Side-chain replacements in a minibinder against a Bacillales thioesterase

Target sequence: MQVTTEIRVRVTDLDFLGHVNNAVYMQYLECGREEWYREAGINYNQQAERGISTVVVHAGINYRKEARQGERLSIKTKPLRRGKKSFSFYQEILNEHGEIVIDATATEVCFDLRNRISVTILAEIAVHFEGLEE

Starting binder, 93 residues: MPEIKERVRATGRDEGDRIVFPDLPPLRLPPGGAIQLTLTYPAEEGERKSLFVLHARAFEDSPVVRLRFGDVEFEFVYDAETLVYDVSARRVR

In silico complex, binder last:
């Protein structure tokens, strides 16, 4: 399942040189994964009932182009691969001209908040990673 | 995103089938947080900058983390005896 998230660059997203701050790109990518989880039917109430959260354990981000104030950006988020307990997303951020601003990988695990351990991938997530096993 | 406890930068040197980072210090897993690593290195399109975030739990599923960005694959290998990890990069097709 690929999910597209639309955002607009705000003046508060810019550094003092008028460029989107690198940390803000990480927030945009988080928005894309949040939307993917929502489309997969995963929400805070289900996580709270199970005591399970998703947490980022590693990520890689390539900076290709800069975005400008007021520009519309499209964030594409899709499953990339999975391990035993981990699962990875591939993400791209595209500008209005279809050019890649950012490409990224984020790897997460399902975490048992009570026992403070990583657990088996939630079934609602795992169904989207069939055929993507490492 | 996890809390960044340490930020490290390094520049890569082309060595044929791989990229080496001679100035990279030993990388330890921070308790309860993550290391941010910014690498500048030669790639197919020219100089590329990549940012990596690795949490203390990055190696729970495997002692090896592989991340591929186009023509370059990064491998992070954790050594449980020394509590550090090494990064290597190789060219891929």
């Amino acid at each position: 399942m690929q999910v597209t998230t639309e955002i607009r660059v705000r003046v508060t997203d810019l550094d003092f040189l008028g460029h989107v701050n690198n940390a803000v790109y990480m927030q945009y990518l988080e928005c894309g994964r949040e939307e993917w989880y929502r489309e997969a039917g995963i929400n805070y109430n289900q996580q709270a009932e199970r005591g399970i959260s998703t947490v980022v354990v590693h990520a890689g981000i390539n900076y290709r182009k800069e975005a400008r104030q007021g520009e519309r950006l499209s964030i594409k988020t899709k499953p990339l691969r999975r391990g035993k307990k981990s699962f990875s997303f591939y993400q791209e951020i595209l500008n209005e001209h279809g050019e890649i601003v950012i490409d990224a990988t984020a790897t997460e695990v399902c975490f048992d908040l009570r026992n403070r351990i990583s657990v088996t991938i939630l079934a609602e997530i795992a169904v989207h990673f069939e055929g993507l096993e490492e | 995103m996890p809390e960044i406890k340490e930020r490290v930068r390094a520049t890569g040197r082309d060595e044929g089938d791989r990229i080496v980072f001679p100035d990279l210090p030993p990388l330890r897993l921070p308790p309860g947080g993550a290391i941010q690593l910014t690498l500048t290195y030669p790639a197919e399109e020219g100089e590329r900058k990549s940012l990596f975030v690795l949490h203390a739990r990055a190696f729970e599923d495997s002692p090896v983390v592989r991340l591929r960005f186009g023509d370059v694959e990064f491998e992070f290998v954790y050594d449980a005896e020394t509590l550090v990890y090494d990064v290597s990069a190789r060219r891929v097709r």

The site centers on the target's strand from V56 to Y63, with its helical M26, its R64, R81, G83–S86 loop, D103–T105 strand segment and S118 nearby. In the starting design, binder residues L51, V53 and H55 pair with that central strand through backbone hydrogen bonds. Every structure here is a prediction, and every binding outcome is inferred from those structures rather than measured.

Each round makes replacements in the baseline, the best design so far. Residues belong to the binder unless marked as the target's.

1. What does R57→A do to predicted affinity for the target? It raises it. The loop arginine lies against target F111, whereas alanine settles against target V57. New contacts also form between A58 and target V57, V53 and target A59, and D61 and target G83. Shedding a long, charged side chain may let the loop sit closer. This variant becomes the baseline.

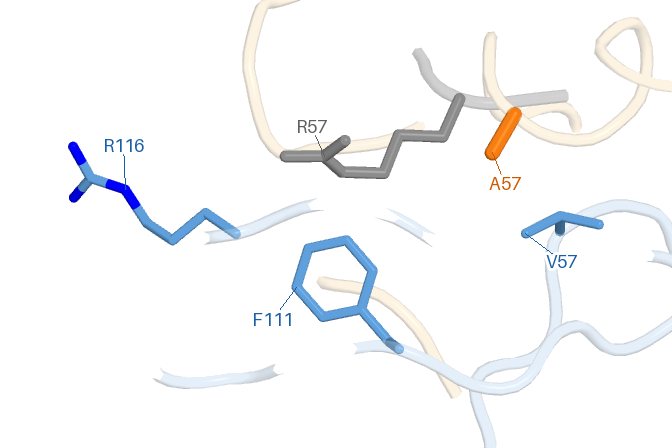
R57→A near target V57, F111 and R116, with the old side chain in gray, the new one in orange and target residues in blue. Dashes in these pictures mark polar contacts in a single prediction; the description keeps to bonds found in a majority of the models.

2. Is the variant with S50→A and L54→F predicted to be a stronger binder? Yes, stronger. Both positions lie on the pairing strand. Alanine gives up serine's hydrogen bond to target N62, but Y41 now makes one to that residue. Phenylalanine keeps leucine's contact with target H58, perhaps covering the ring better, and L51 shifts from target I61 to target M26. The gain cannot be divided between the replacements, and both enter the baseline.

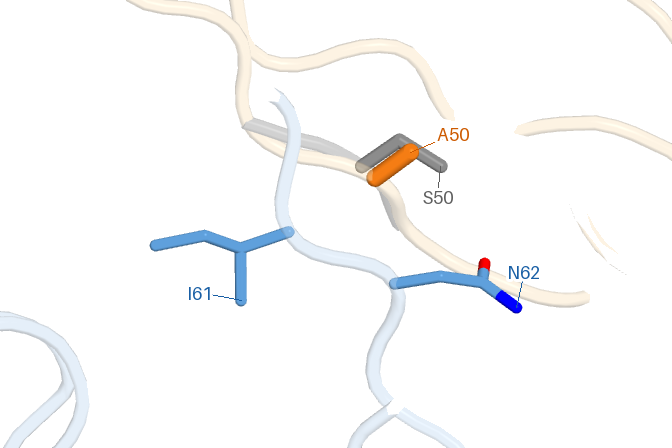
S50→A beside target I61 and N62.

3. Is modelled binding worse or better with F54→Y and L67→M? Worse. Tyrosine adds a hydrogen bond to target H58. On another strand, methionine keeps leucine's contact with target T105 and extends to target H58 and G60. However, A58 and V65 lose touch with target H58. Crowding around that histidine is a possible cause, though either replacement could be responsible. The baseline stays.

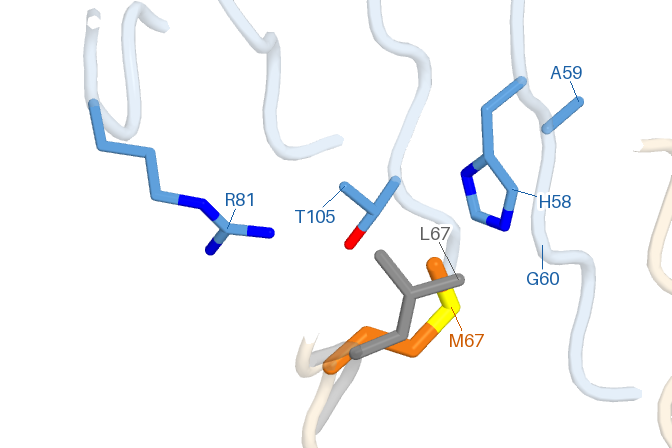
L67→M among target H58, A59, G60, R81 and T105.

4. How does F69→K affect computed affinity? It lowers it sharply. From its strand, phenylalanine covers target G60, N62, D103 and A104. Lysine forms a salt bridge with target D103 and a hydrogen bond to the backbone of target G60, but loses target A104. Glycine leaves a flat patch on a sheet, and polar bonds seem a poor exchange for a ring lying over it. F69 is kept.

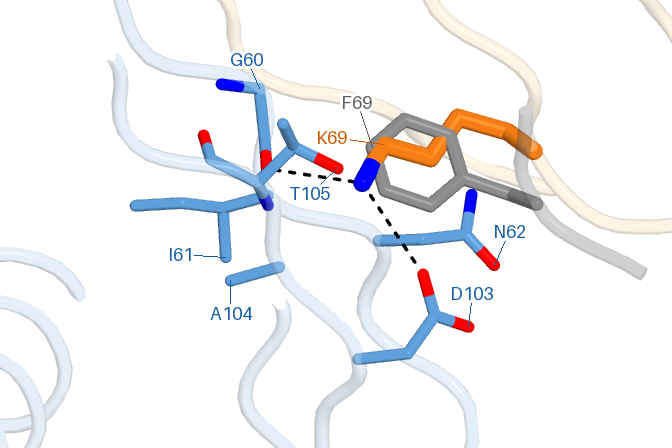
F69→K facing target G60–N62 and D103–T105.

5. Is the G70→A variant expected to be a stronger binder? No, it should bind about as well. Both residues merely graze target R64 and D103 from a loop, so the added methyl group appears to be accommodated without contributing. The baseline is unchanged.

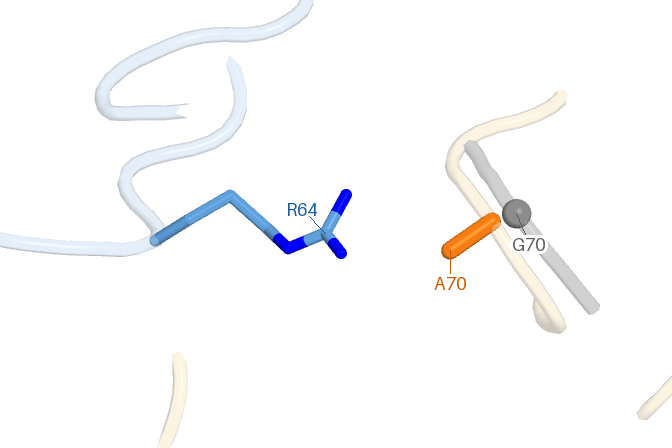
G70→A near target R64.

6. Is predicted binding worse or better with R48→E? Much worse. Arginine, on the pairing strand, sits near the like charge of target R64. Glutamate removes that apparent repulsion and hydrogen-bonds to target N62, although it forms no salt bridge with target R64. Elsewhere, D61 loses some contact with target S86. These changes do not explain so large a drop, and R48 stays.

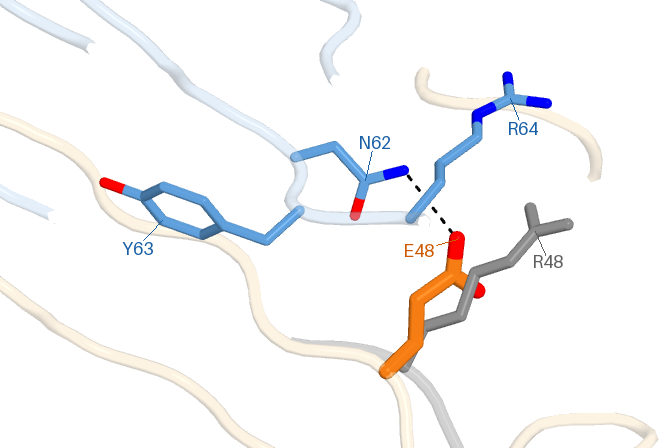
R48→E beside target N62, Y63 and R64.

7. What does F69→N do to modelled affinity? It lowers it greatly. Asparagine hydrogen-bonds to target N62 but leaves target G60, D103 and A104 uncovered, and Y41 loses its own bond to target N62. As with lysine, the likely cost is the missing broad, nonpolar face. The baseline keeps phenylalanine.

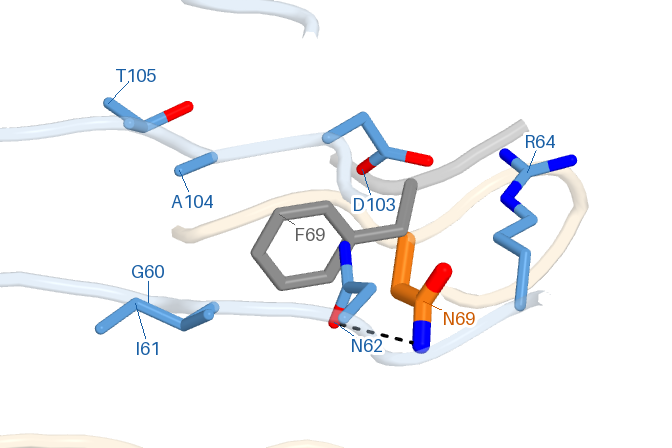
F69→N opposite target G60–N62, R64 and D103–T105.

8. Is the L51→E variant a stronger binder in the predictions? No, about the same. Leucine touches target M26 and Y63. Glutamate loses the methionine but hydrogen-bonds to the tyrosine, while the backbone pairing with target I61 persists. That pairing may matter more than the side chain's polarity. The replacement is not carried forward.

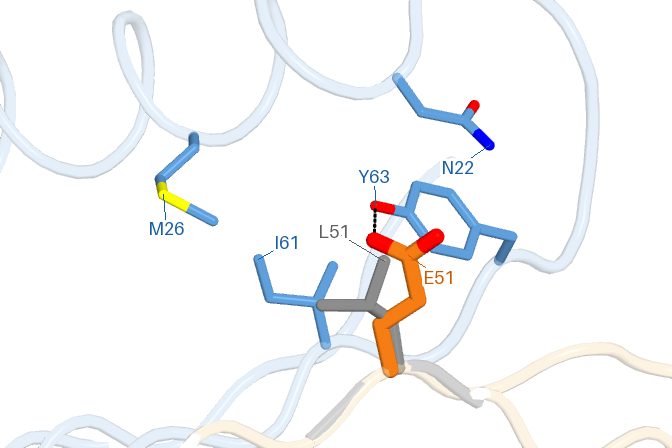
L51→E near target N22, M26, I61 and Y63.

9. Is computed binding worse or better with K49→Y and G70→P? Worse. Tyrosine preserves lysine's backbone pairing with target Y63 and reaches target N22, while proline stays at the fringe. D71 gains a salt bridge with target R64, but E60 and D61 lose their hydrogen bonds to target S118 and S86, respectively. Those losses may account for the decline, though neither replacement is isolated. Both are dropped.

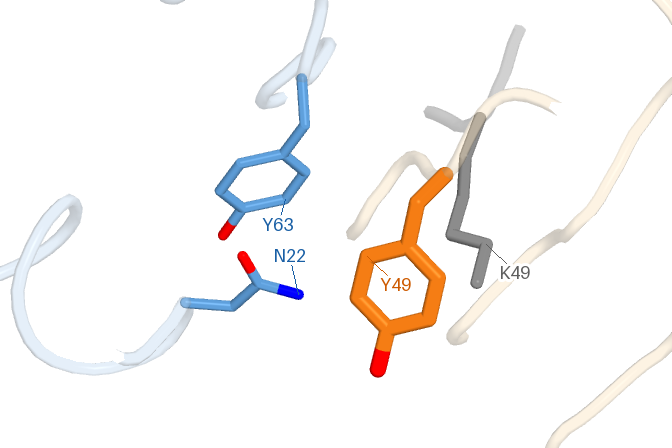
K49→Y beside target N22 and Y63.

10. What does R66→Y do to expected affinity? It leaves it essentially unchanged. This strand position hydrogen-bonds to target R81 through its backbone, which tyrosine does as readily as arginine. The baseline stands.

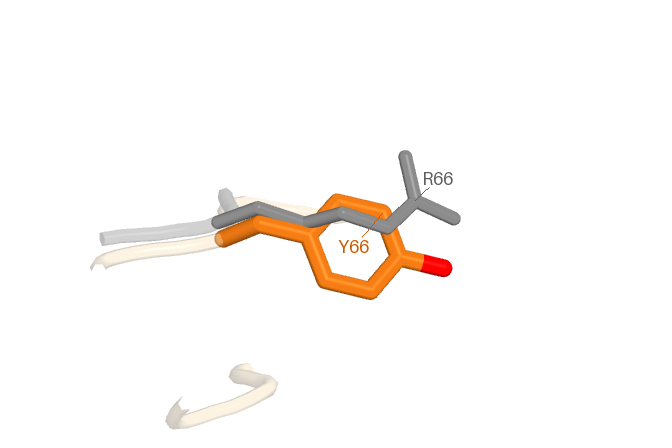
R66→Y, with no target residue close enough to be drawn.

11. Is the D61→S variant predicted to be a stronger binder? No, weaker. Aspartate reaches from a loop to hydrogen-bond with the backbone of target K84, K85 and S86, and with the side chain of target S86. Serine makes no lasting contact. A carboxylate is well suited to a cluster of backbone NH groups, and serine probably lacks both the reach and the charge. D61 is retained.

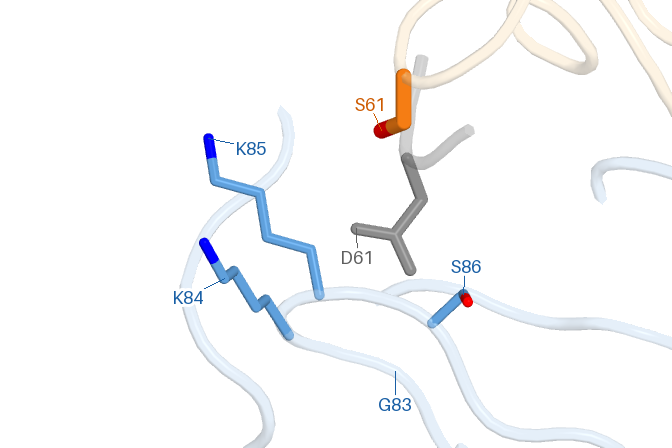
D61→S at the target's G83–S86 loop.

12. Is modelled binding worse or better with L67→T and Y85→L? Better. Leucine at 67 rests on target T105, whereas threonine only brushes target H58 and T105. Position 85, on another strand, makes no persistent target contact in either form. The backbone of V53 gains a hydrogen bond to target H58, and A57 and A58 lie against target V57. A smaller, strand-favoring threonine may allow closer pairing, but an indirect effect of Y85→L is also possible. Both join the baseline.

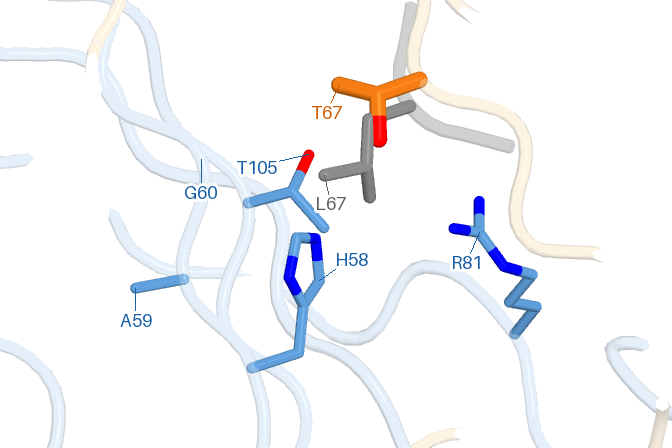
L67→T near target H58, A59, G60, R81 and T105.

13. What does D61→E do to predicted affinity? It leaves it about where it was. Glutamate reproduces aspartate's hydrogen bonds to target K84–S86. Meanwhile, E60 gains a salt bridge with target K85, and R66 loses its bond to target R81. The target loop seems to accept a carboxylate at either length. The baseline keeps aspartate.

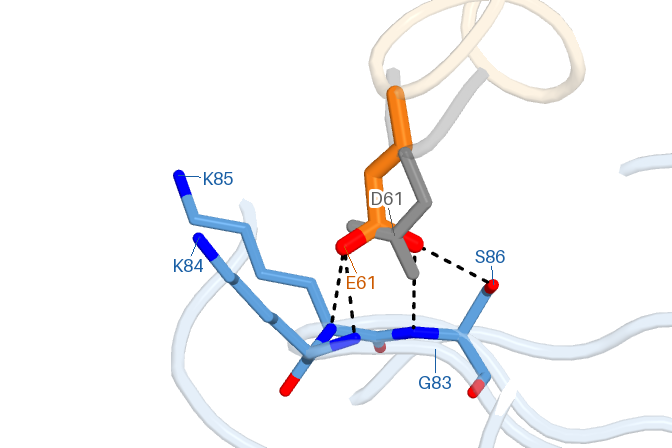
D61→E against target G83, K84, K85 and S86.

14. Is the variant with R48→N and H55→M computed to be a stronger binder? No, it binds about as well in the model. Asparagine removes the like charge near target R64 but hardly meets the target. Methionine preserves histidine's contact and backbone pairing with target V57. Unless the effects cancel, neither original side chain is essential, so losing arginine seems insufficient to explain round 6. Neither replacement is adopted.

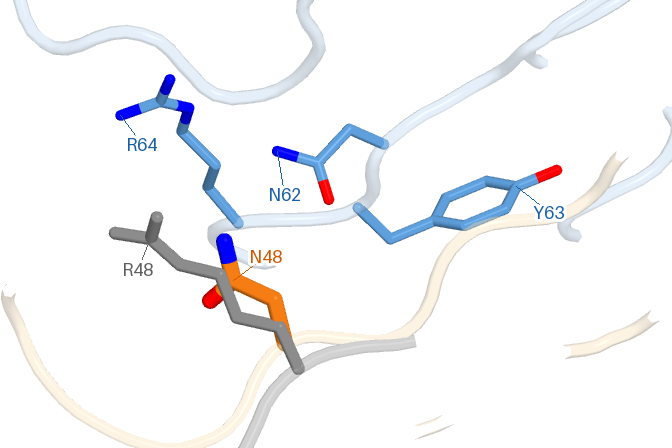
R48→N near target N62, Y63 and R64.

15. Is expected binding worse or better with R66→S? Neither. The backbone hydrogen bond to target R81 survives with a small side chain, just as it does with tyrosine, suggesting that side-chain identity matters little here. The baseline stays.

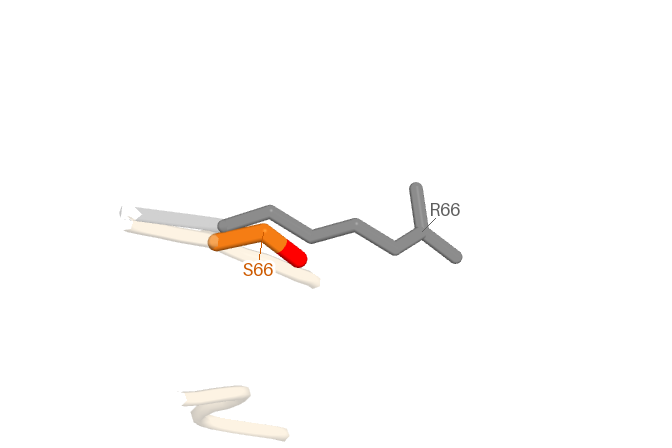
R66→S, with no target residue near enough to appear.

16. How does F52→K affect modelled affinity? It lowers it substantially. Phenylalanine lies over target G60 from the pairing strand, while lysine only skims that surface. Y41 also loses its bond to target N62, and R48 leaves target R64. Like F69, this ring probably fills the space above the glycine, where a flexible, charged chain fits poorly. F52 is kept.

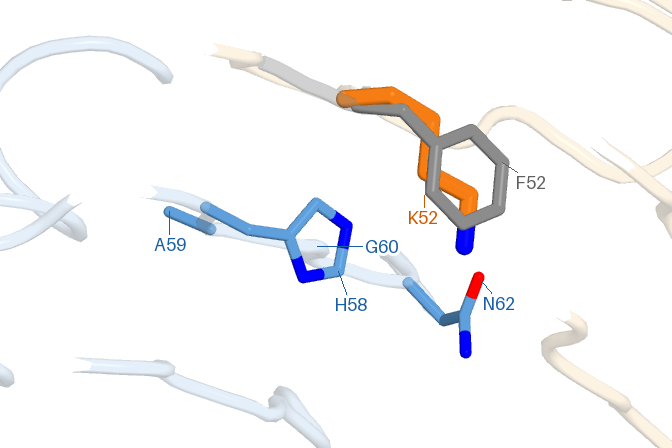
F52→K facing target H58, A59, G60 and N62.

17. Is the variant with L51→S and D61→Q a stronger binder by prediction? No, weaker. Serine keeps the backbone pairing with target I61 but loses target M26. Glutamine touches only target K85, forfeiting aspartate's hydrogen bonds to the loop. Rounds 8, 11 and 13 make the lost carboxylate the likelier cause, although neither replacement is tested alone. Both are set aside.

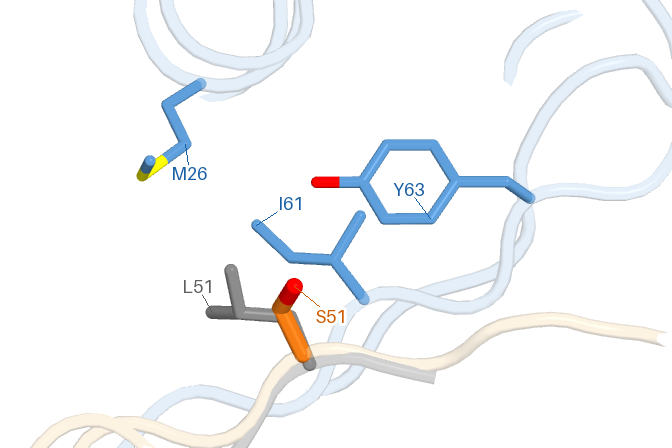
L51→S near target M26, I61 and Y63.

18. Is computed binding worse or better with E44→D? Neither. This loop position has no sustained contact with the target before or after, and shortening it preserves the charge. The baseline is unchanged.

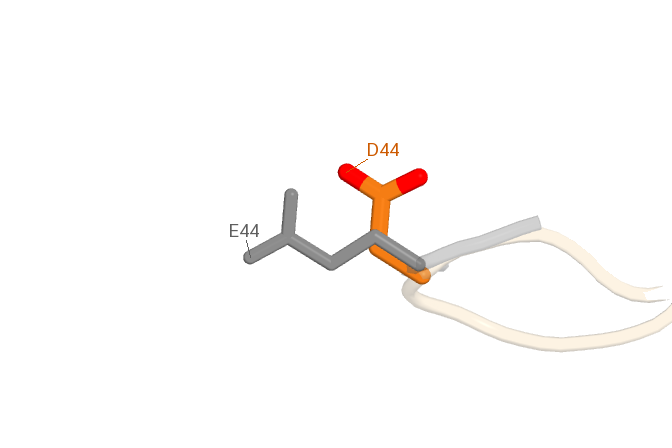
E44→D, with no target residue close enough to be shown.

19. What do K49→L and L51→Q do to predicted affinity? They leave it about the same. Leucine at 49 maintains lysine's contact and backbone pairing with target Y63. Glutamine at 51, like glutamate, trades contact with target M26 for a hydrogen bond to target Y63 and stays paired with target I61. The backbone again appears to do most of the work. Neither replacement is kept.

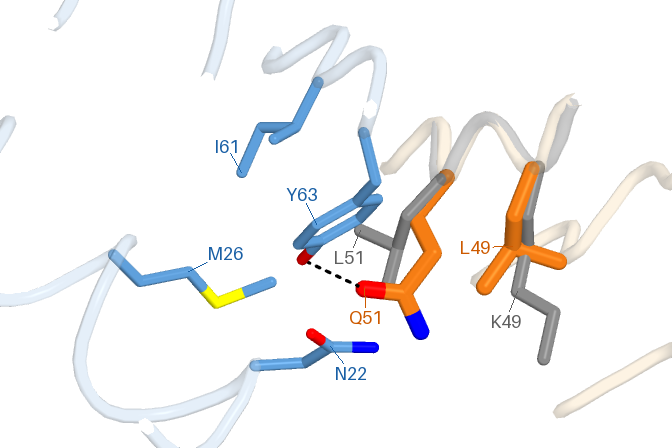
K49→L and L51→Q beside target N22, M26, I61 and Y63.

The best design overall comes from round 12 and carries S50→A, L54→F, R57→A, L67→T and Y85→L. It is predicted to bind far better than the starting design, with a confidently modelled interface.

Final sequence: MPEIKERVRATGRDEGDRIVFPDLPPLRLPPGGAIQLTLTYPAEEGERKALFVFHAAAFEDSPVVRTRFGDVEFEFVYDAETLVLDVSARRVR

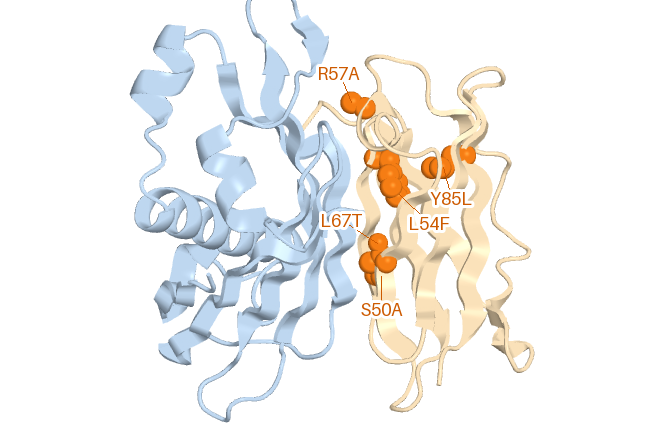
The final complex, with the target in pale blue, the binder in pale orange and side chains that differ from the start as orange spheres.

The predictions favor a binder that extends the target's sheet, with positions 49, 51, 53 and 55 pairing by backbone with target Y63, I61, A59 and V57. They favor phenylalanine at 52 and 69 over target G60, and aspartate or glutamate at 61 to grip the target's K84–S86 loop. Alanine is preferred to arginine at 57. Alanine at 50, phenylalanine at 54, threonine at 67 and leucine at 85 are supported only in their pairs. Positions 51 and 66 tolerate varied side chains.

The models argue against lysine at 52, lysine or asparagine at 69, losing the carboxylate at 61, and glutamate at 48. They also disfavor F54→Y with L67→M, and K49→Y with G70→P. On this surface, an added hydrogen bond or salt bridge is not predicted to make up for losing an aromatic ring over target G60.